Substitutions in a minibinder against a bacterial hydrogenase maturation protease

A tyrosine on a surface helix of the target, a bacterial hydrogenase maturation protease, lies at the center of the binding site, with a ring for nonpolar packing and a hydroxyl for hydrogen bonding. The binder is a 64-residue minibinder. All structures here are computed, and each verdict on binding is a prediction drawn from a modeled interface, with nothing measured.

Target sequence: MILIIAYGNSLRRDDGAGLVLAEVLERVWKDRRLEVHLESVHQLTPELAETIAGEQVSAVVFVDTRVVDPGVDNLKVQTRPLPPPENPSASMGHHVSPEVLMAYARYLYHKTPPAWLVTAPGVDFDHGEGLSQVALHALSGVPDFLRSLPCDWPLGPSRE

Starting binder: MPPRVTEEEVLRHAREVNEEAEARGLEPVSYDTAVDMVYRVLVARERRERRRRRRRRRRRRRRR

Predicted structure:
Amino acid sequence: MILIIAYGNSLRRDDGAGLVLAEVLERVWKDRRLEVHLESVHQLTPELAETIAGEQVSAVVFVDTRVVDPGVDNLKVQTRPLPPPENPSASMGHHVSPEVLMAYARYLYHKTPPAWLVTAPGVDFDHGEGLSQVALHALSGVPDFLRSLPCDWPLGPSRE
Amino acid sequence: MPPRVTEEEVLRHAREVNEEAEARGLEPVSYDTAVDMVYRVLVARERRERRRRRRRRRRRRRRR
Repeated sequence: MILIIAYGNSLRRDDGAGLVLAEVLERVWKDRRLEVHLESVHQLTPELAETIAGEQVSAVVFVDTRVVDPGVDNLKVQTRPLPPPENPSASMGHHVSPEVLMAYARYLYHKTPPAWLVTAPGVDFDHGEGLSQVALHALSGVPDFLRSLPCDWPLGPSRE
Repeated sequence: MPPRVTEEEVLRHAREVNEEAEARGLEPVSYDTAVDMVYRVLVARERRERRRRRRRRRRRRRRR
């Protein structure tokens, strides 16, 4: 099973782009008859580490918005592998990140599924609903994004 | 009504974290880190379970 964890505030324009991107990914993978589960949240919370550690979880895909300057930055959907989990520490603070969740899954539940961060570009973070044209255009590129990856991604080995 | 997350449960789990890390060849975390990690997860899990119970009760009321 692919576990998708999407986070962001849909009332802050492009801060919701990751939520929409995750719905697109879920639909594509369901159409391919893959087992997928989507968790959409406003912000990451610590109990997601237990969800990540589920016996059926074969890969974790975190989906977020990437703040970009459209004059200089890449405007496409991107992915990177998360590094192996580090030791958790009190200095990680109160902020919950994908890395913190993977560390918690490793230390509390003894599970280290492969994990990826996928990001949509965002340029407008004002109050309001709806995505900018930059974010919408990037989302229309999801089929090409997936074709650029190994056919078994995210369940297969990393392309690094 | 008993508390869902108790100090005793948190401290027990925190001790287990480092015992299991050692068994797996992982570097142990400080006791304070283990306690914090266990506490944060257990509290958040309880909050999620309470939200799920309330949603199920609302759905039952609407069907009537």

The central tyrosine is the target's Tyr104, which forms a nonpolar patch with Pro46, Tyr107 and Leu108. The binder's second helix lays Met37, Arg40 and Val41 across this patch and extends Arg45 and Arg48 toward the target's Glu39, Glu47 and Glu50. Its first helix and connecting loop lie near the target's Tyr107 and His110. Every variant alters the incumbent, the best binder so far, and is compared with it.

With tyrosine in place of Met37 and asparagine in place of Arg45, the first variant comes out far behind in the prediction. No reliable bound structure emerges. Met37 normally fits among the target's Pro88, Tyr104, Tyr107 and Leu108, while Arg45 forms a salt bridge with target Glu50. A buried hydroxyl or the lost charge could be responsible.

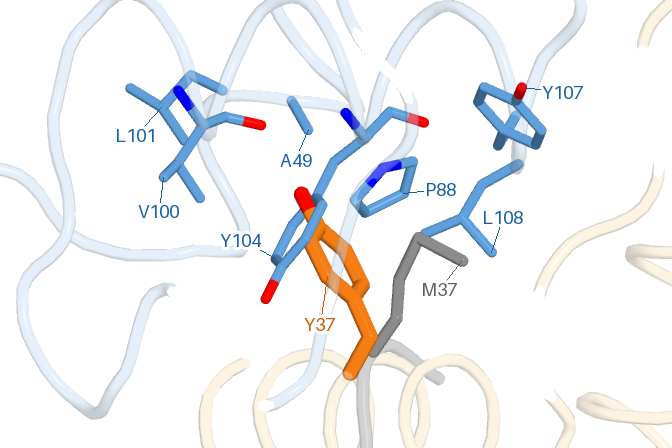
Tyrosine in place of Met37, overlaid on the earlier pose near target Pro88, Tyr104, Tyr107 and Leu108, with the old side chain gray, the new one orange and the target blue. Only one of the repeated predictions is pictured each time, with dashes for its possible hydrogen bonds; the description keeps to bonds found in a majority of the models.

The next variant has glutamate in place of Ala21, tyrosine in place of Asp36, methionine in place of Arg45 and asparagine in place of Arg51. It too falls far behind, with its placement uncertain. Asp36 and Arg51 contribute little contact. Likelier causes are a charge where Ala21 rests on target Tyr107, and a methionine that cannot pair with target Glu50.

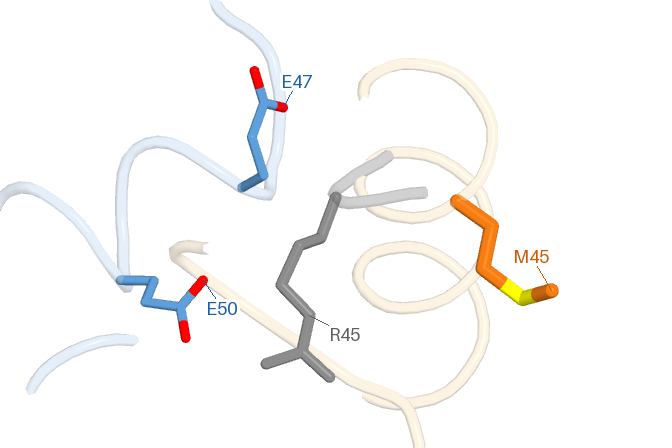
Methionine in place of Arg45, overlaid on the earlier pose beside target Glu47 and Glu50.

Methionine in place of Glu20, aspartate in place of Thr33, leucine in place of Val41 and glutamine in place of Arg48 together produce a large predicted setback. The model cannot dock this variant with confidence. All the original residues touch the target: Glu20 at His110, Thr33 along Pro88 to Ala90, Val41 on the nonpolar patch, and Arg48 at Glu39 and Glu47. The blame cannot be apportioned.

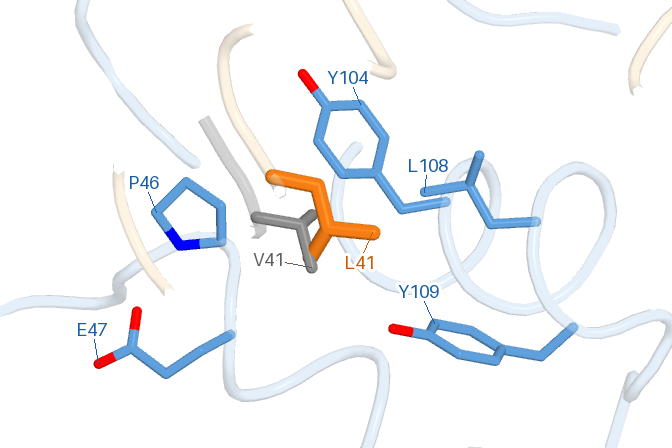
Leucine in place of Val41, near target Pro46, Tyr104 and Leu108.

A variant with histidine in place of both Arg24 and Thr33, glutamine in place of Arg40 and tyrosine in place of Arg48 comes out far behind. Its binding mode is unresolved. Among the side chains removed, Arg24 hydrogen-bonds to target His110, Arg48 pairs with target glutamates, and Arg40 bonds to target Tyr104 and the backbone of Gly93 and His94. The replacements probably cannot reproduce this polar network.

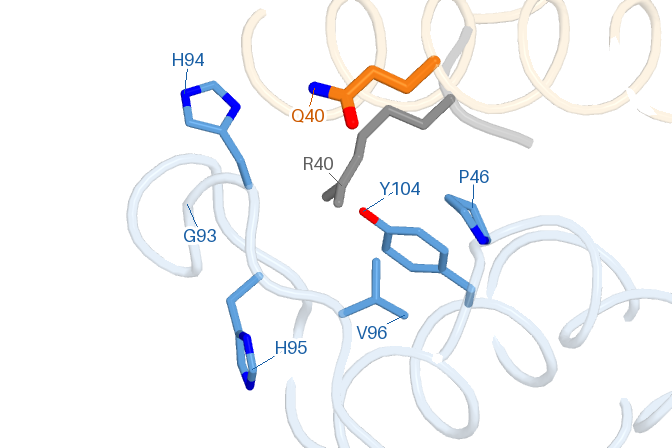
Glutamine in place of Arg40, overlaid on the earlier pose near target Gly93, His94 and Tyr104.

Leucine in place of Arg40, on its own, comes out behind in the prediction. It rests against the target's Pro46 and Gly93, but its side chain cannot make arginine's hydrogen bonds to Tyr104 and the loop backbone. Nonpolar packing alone appears insufficient here.

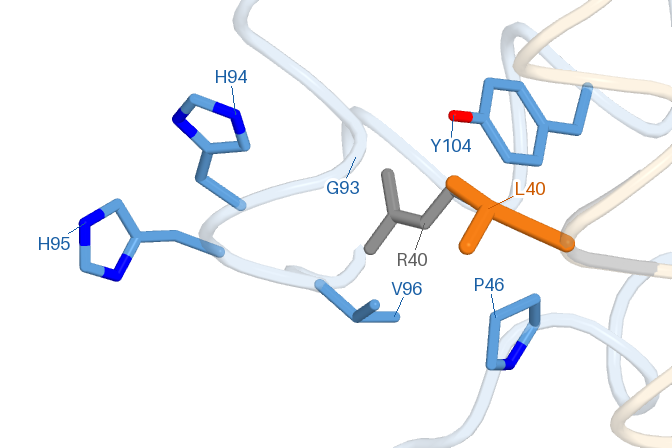
Leucine in place of Arg40, among target Pro46, Gly93, His94 and Tyr104.

Glutamate in place of Leu26 comes out ahead and becomes the incumbent. The leucine lies against the target's Arg106 and Tyr107, whereas the glutamate only brushes His110. Elsewhere, binder Val17 meets target Leu108, Val41 reaches target Glu50, and the Pro28 backbone bonds to target Asn87, while some contacts with target Tyr107 and Ala90 lapse. The glutamate's own contacts do not explain the gain, which may reflect this resettling.

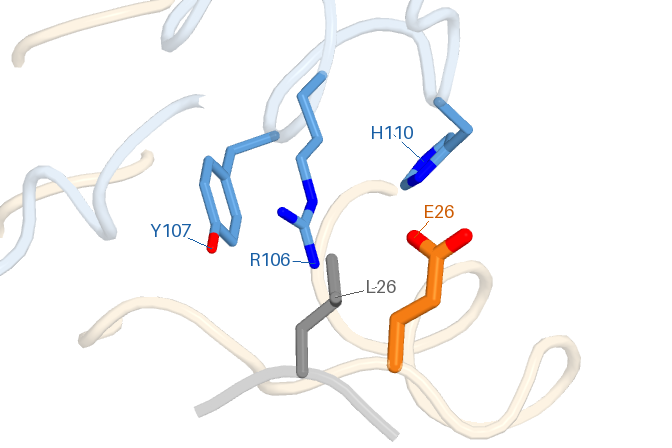
Glutamate in place of Leu26, near target Arg106, Tyr107 and His110.

Methionine in place of Arg40 leaves the new incumbent's variant far behind in the prediction, without a credible complex. The arginine here lies on target Pro46 and hydrogen-bonds to target Tyr104. Methionine is long and flexible but has no side-chain donor, which again suggests that the polar tip matters.

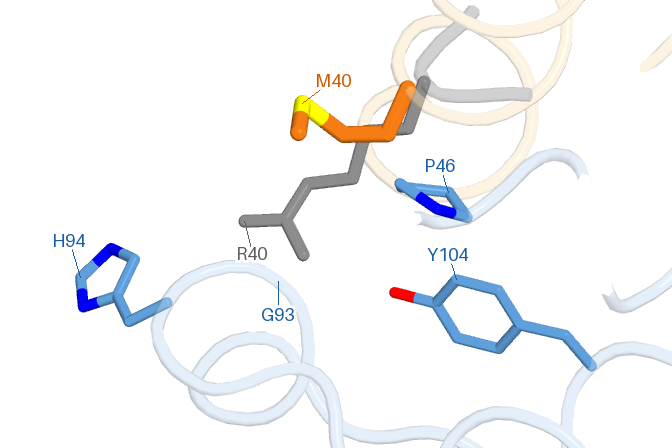
Methionine in place of Arg40, near target Pro46, Gly93, His94 and Tyr104.

Lysine in place of Val38, proline in place of Val41, glutamine in place of Arg45 and lysine in place of Arg48 put the binder far behind. No dependable interface is modeled. Proline may distort the helix where Val41 meets the target's Pro46, Glu50 and Tyr104, and glutamine cannot keep the salt bridge to target Glu50. Neither effect is isolated.

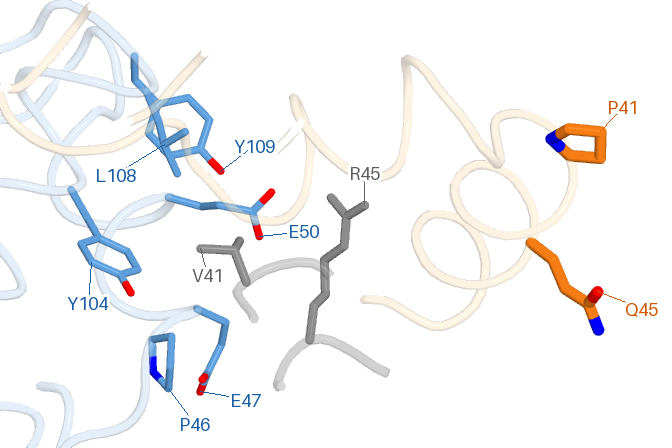
Proline in place of Val41 and glutamine in place of Arg45, overlaid on the earlier pose near target Pro46, Glu50 and Tyr104.

The prediction also places far behind a variant with leucine in place of Glu7, lysine in place of Glu16, arginine in place of Val17 and isoleucine in place of Val41. Its position on the target is indeterminate. Both glutamates lie outside the interface, so suspicion falls on a large, charged residue facing target Leu108 from position 17, or on extra bulk at position 41.

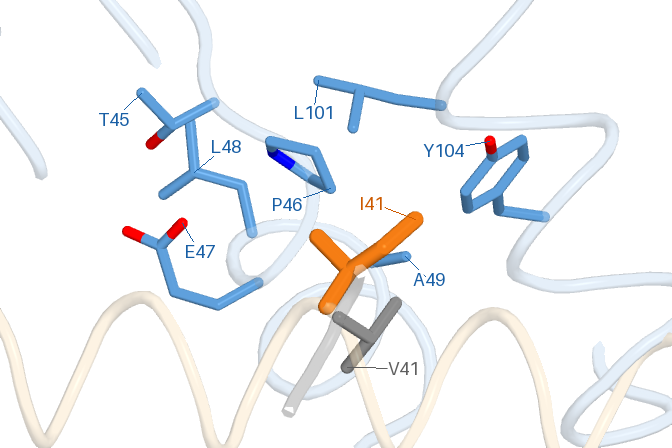
Isoleucine in place of Val41, overlaid on the earlier pose near target Pro46, Glu47 and Tyr104.

With alanine in place of Val17 and glutamate in place of Arg53, the binder comes out ahead, and both substitutions are carried forward. Position 17 trades target Leu108 for Tyr107, while position 53 has no lasting contact before or after. Binder Asn18 and Ala21 now engage target Tyr107, and Glu20 bonds to target His110, though some bonds to target Asn87 disappear. The smaller side chain may let the first helix settle closer, but the charge reversal could also contribute.

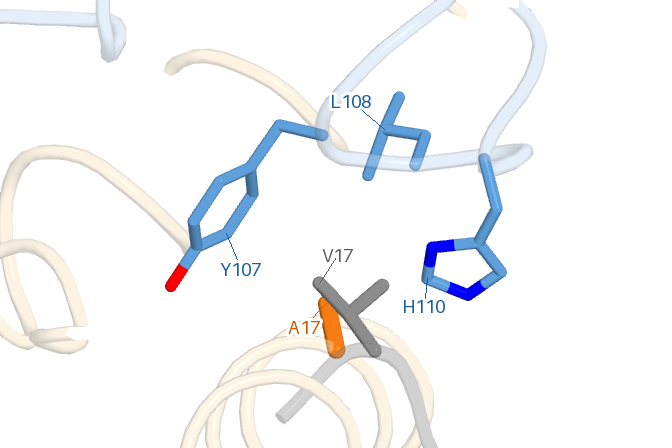
Alanine in place of Val17, beside target Tyr107, Leu108 and His110.

Aspartate in place of both Glu26 and Glu27, leucine in place of Val29 and phenylalanine in place of Arg48 come out far behind in the prediction. The model finds no convincing fit. In the incumbent, Glu26 now forms a salt bridge with target Arg106, Glu27 bonds through backbone to target Asn87, and Val29 sits among the target's Asn87, Pro88 and Tyr107. Reshaping this loop may hurt, as may losing the salt bridges of Arg48.

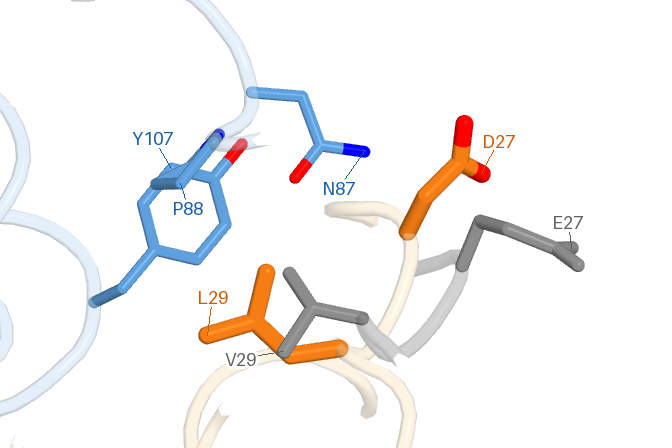
Leucine in place of Val29 and aspartate in place of Glu27, near target Asn87, Pro88 and Tyr107.

Pairing aspartate in place of Glu26 with lysine in place of Arg40 sends the variant far behind. The aspartate preserves the salt bridge to target Arg106. The lysine touches target Pro46 and bonds to the Gly93 backbone, but loses arginine's links to target His94 and Tyr104. These contacts point toward position 40, where a single amino group seems a poor replacement for the broad guanidinium group.

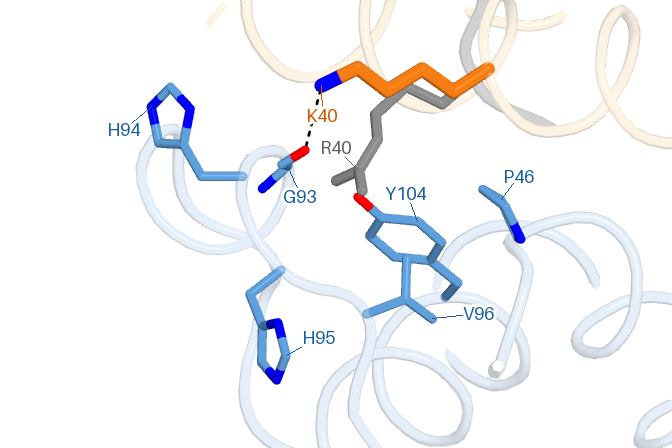
Lysine in place of Arg40, among target Pro46, Gly93, His94 and Tyr104.

A variant with leucine in place of Pro3, arginine in place of Ala23, glutamate in place of Asp36 and alanine in place of Val38 comes out ahead, and the whole set enters the incumbent. Only position 38 grazes the target, at Leu108, as it did before. Binder His13 newly leans on the target's Leu108 and Tyr109 and hydrogen-bonds to the latter, while Ala17 and Asn18 let go of target Tyr107 and Glu20 loses its bond to target His110. The benefit seems indirect, perhaps a shift of the first helix, and no single substitution can be credited.

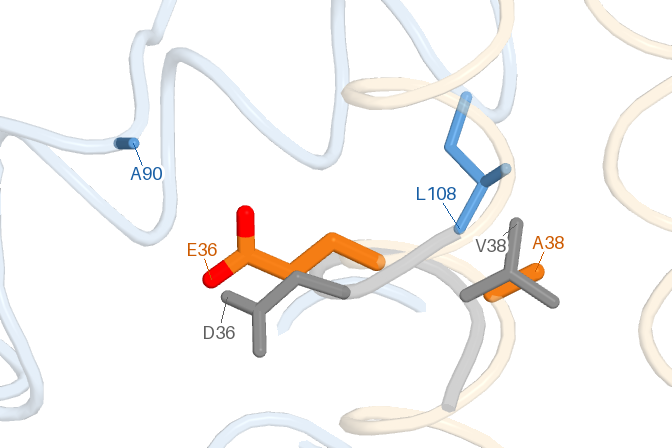
Alanine in place of Val38 and glutamate in place of Asp36, with target Ala90 and Leu108.

Lysine in place of Pro28 with phenylalanine in place of Met37 comes out level in the prediction, so the incumbent stays. The lysine only skims target Tyr107. The phenylalanine keeps methionine's packing on the target's Tyr104, Tyr107 and Leu108 and adds Pro88. Binder Glu27 gains a salt bridge to target Arg106, but His13, Thr33 and Arg40 each give up some packing. The patch evidently has room for a ring, with no net gain in this pairing.

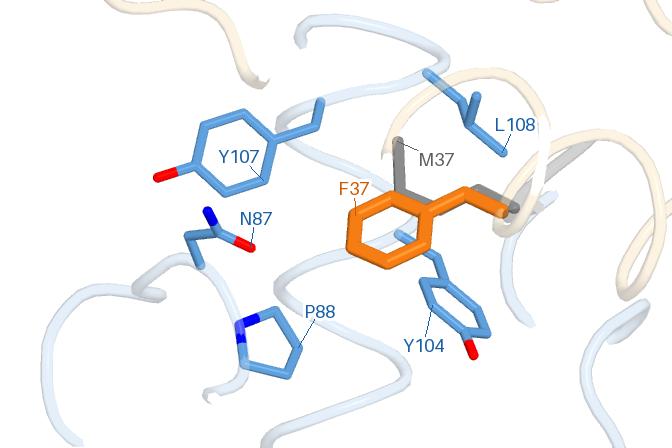
Phenylalanine in place of Met37, among target Pro88, Tyr104, Tyr107 and Leu108.

Tyrosine in place of Ala17 falls far behind, and the modeled complex becomes unreliable. The alanine sits against target Leu108, close enough for a backbone hydrogen bond with target His110. A large ring probably cannot fit in that gap.

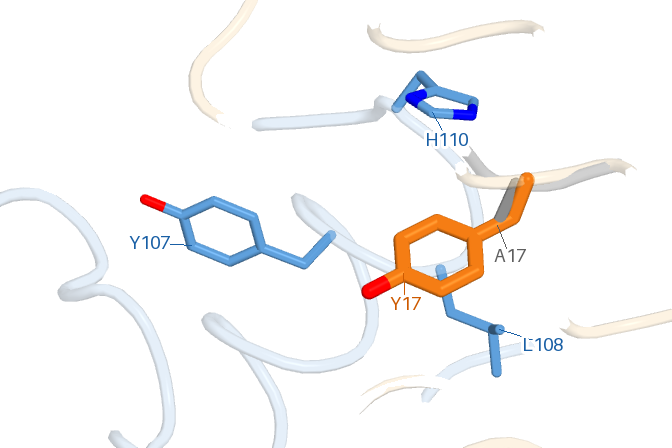
Tyrosine in place of Ala17, near target Tyr107, Leu108 and His110.

Valine in place of Ala17, lysine in place of Glu26, glutamate in place of Ala38 and methionine in place of Arg45 jointly come out far behind. No binding geometry can be trusted. Valine is tolerated in earlier incumbents, so it is unlikely to be the whole cause. The variant also brings a positive charge near target Arg106 and a negative one near target Leu108, and removes the partner of target Glu50.

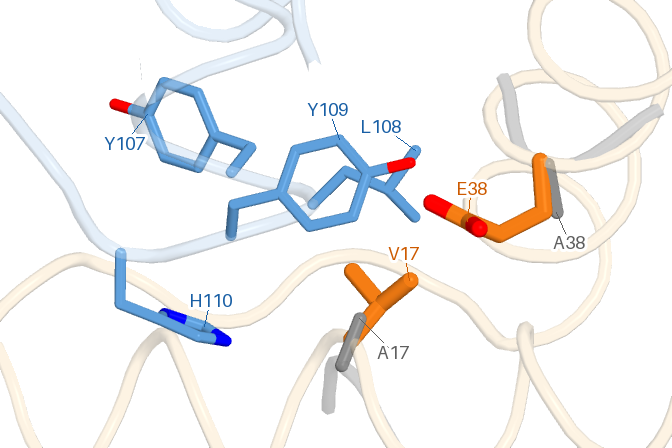
Valine in place of Ala17 and glutamate in place of Ala38, overlaid on the earlier pose near target Tyr107, Leu108 and His110.

Leucine in place of Ala21 draws level with the incumbent and is not retained. It packs against the target's Tyr107 and His110, where alanine has only a glancing contact with His110. Polar links form with the target's Arg106, Asn87 and Ala90, but Ala17 loses its backbone bond and Met37 and Arg40 lose some packing on the target tyrosines. The exchanges appear to cancel.

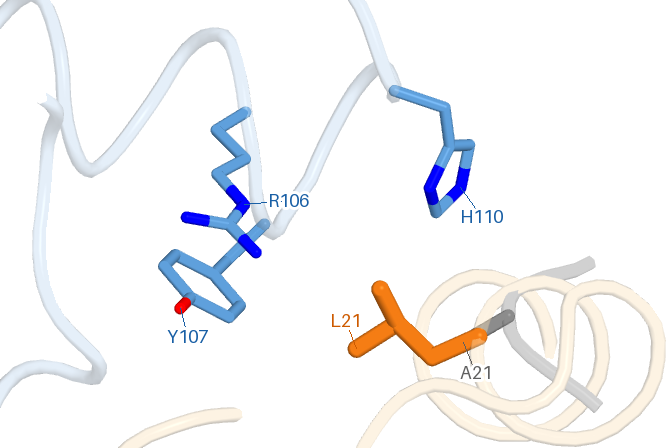
Leucine in place of Ala21, beside target Arg106, Tyr107 and His110.

Valine in place of Thr33 comes out neither ahead nor behind, and threonine remains. Contact spreads from target Pro88 to include Ser89 and Ala90. The two side chains have similar shapes, and the hydroxyl seems dispensable in this design.

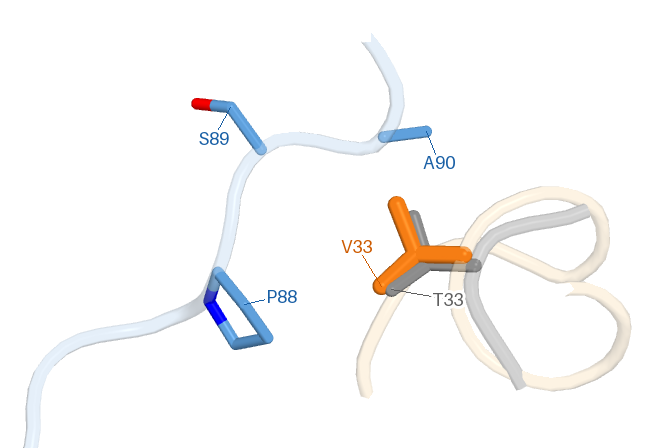
Valine in place of Thr33, against target Pro88, Ser89 and Ala90.

The best design overall is the remaining incumbent, which carries Leu3, Ala17, Arg23, Glu26, Glu36, Ala38 and Glu53. It comes out far ahead of the starting binder in the prediction, with a confidently modeled interface.

Final binder: MPLRVTEEEVLRHAREANEEAERRGEEPVSYDTAVEMAYRVLVARERRERRRERRRRRRRRRRR

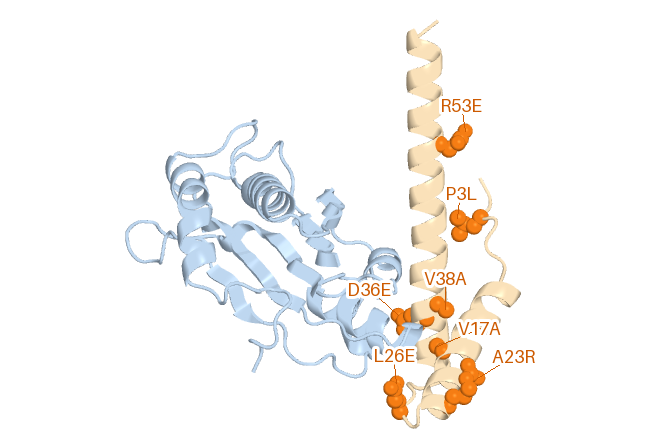
The final complex, with the target pale blue, the binder pale orange and side chains that differ from the start as orange spheres.

The predictions favor arginine at binder position 40, where it packs on the target's Pro46 and His94 and hydrogen-bonds to Tyr104 and the backbone of Gly93 and His94. Leucine and methionine each fall behind there, as do the variants containing lysine or glutamine. Around it, the target's Tyr104, Tyr107 and Leu108 suit methionine or phenylalanine at position 37, with valine at 41 covering target Pro46. Arginines at 45 and 48 complement the target's Glu50, Glu39 and Glu47. Every variant altering 41, 45 or 48 falls far behind, although always alongside other substitutions.

On the first helix, the predictions favor a small residue at 17, facing target Leu108, and the best design rests His13 on target Tyr109. In the loop, glutamate is preferred to leucine at 26. Positions 21 and 33 accept modest nonpolar replacements without predicted gain. The changes to avoid are bulk at 17, loss of the guanidinium group at 40 and, more tentatively, charges against the nonpolar patch or removal of the arginines that meet the acidic edge.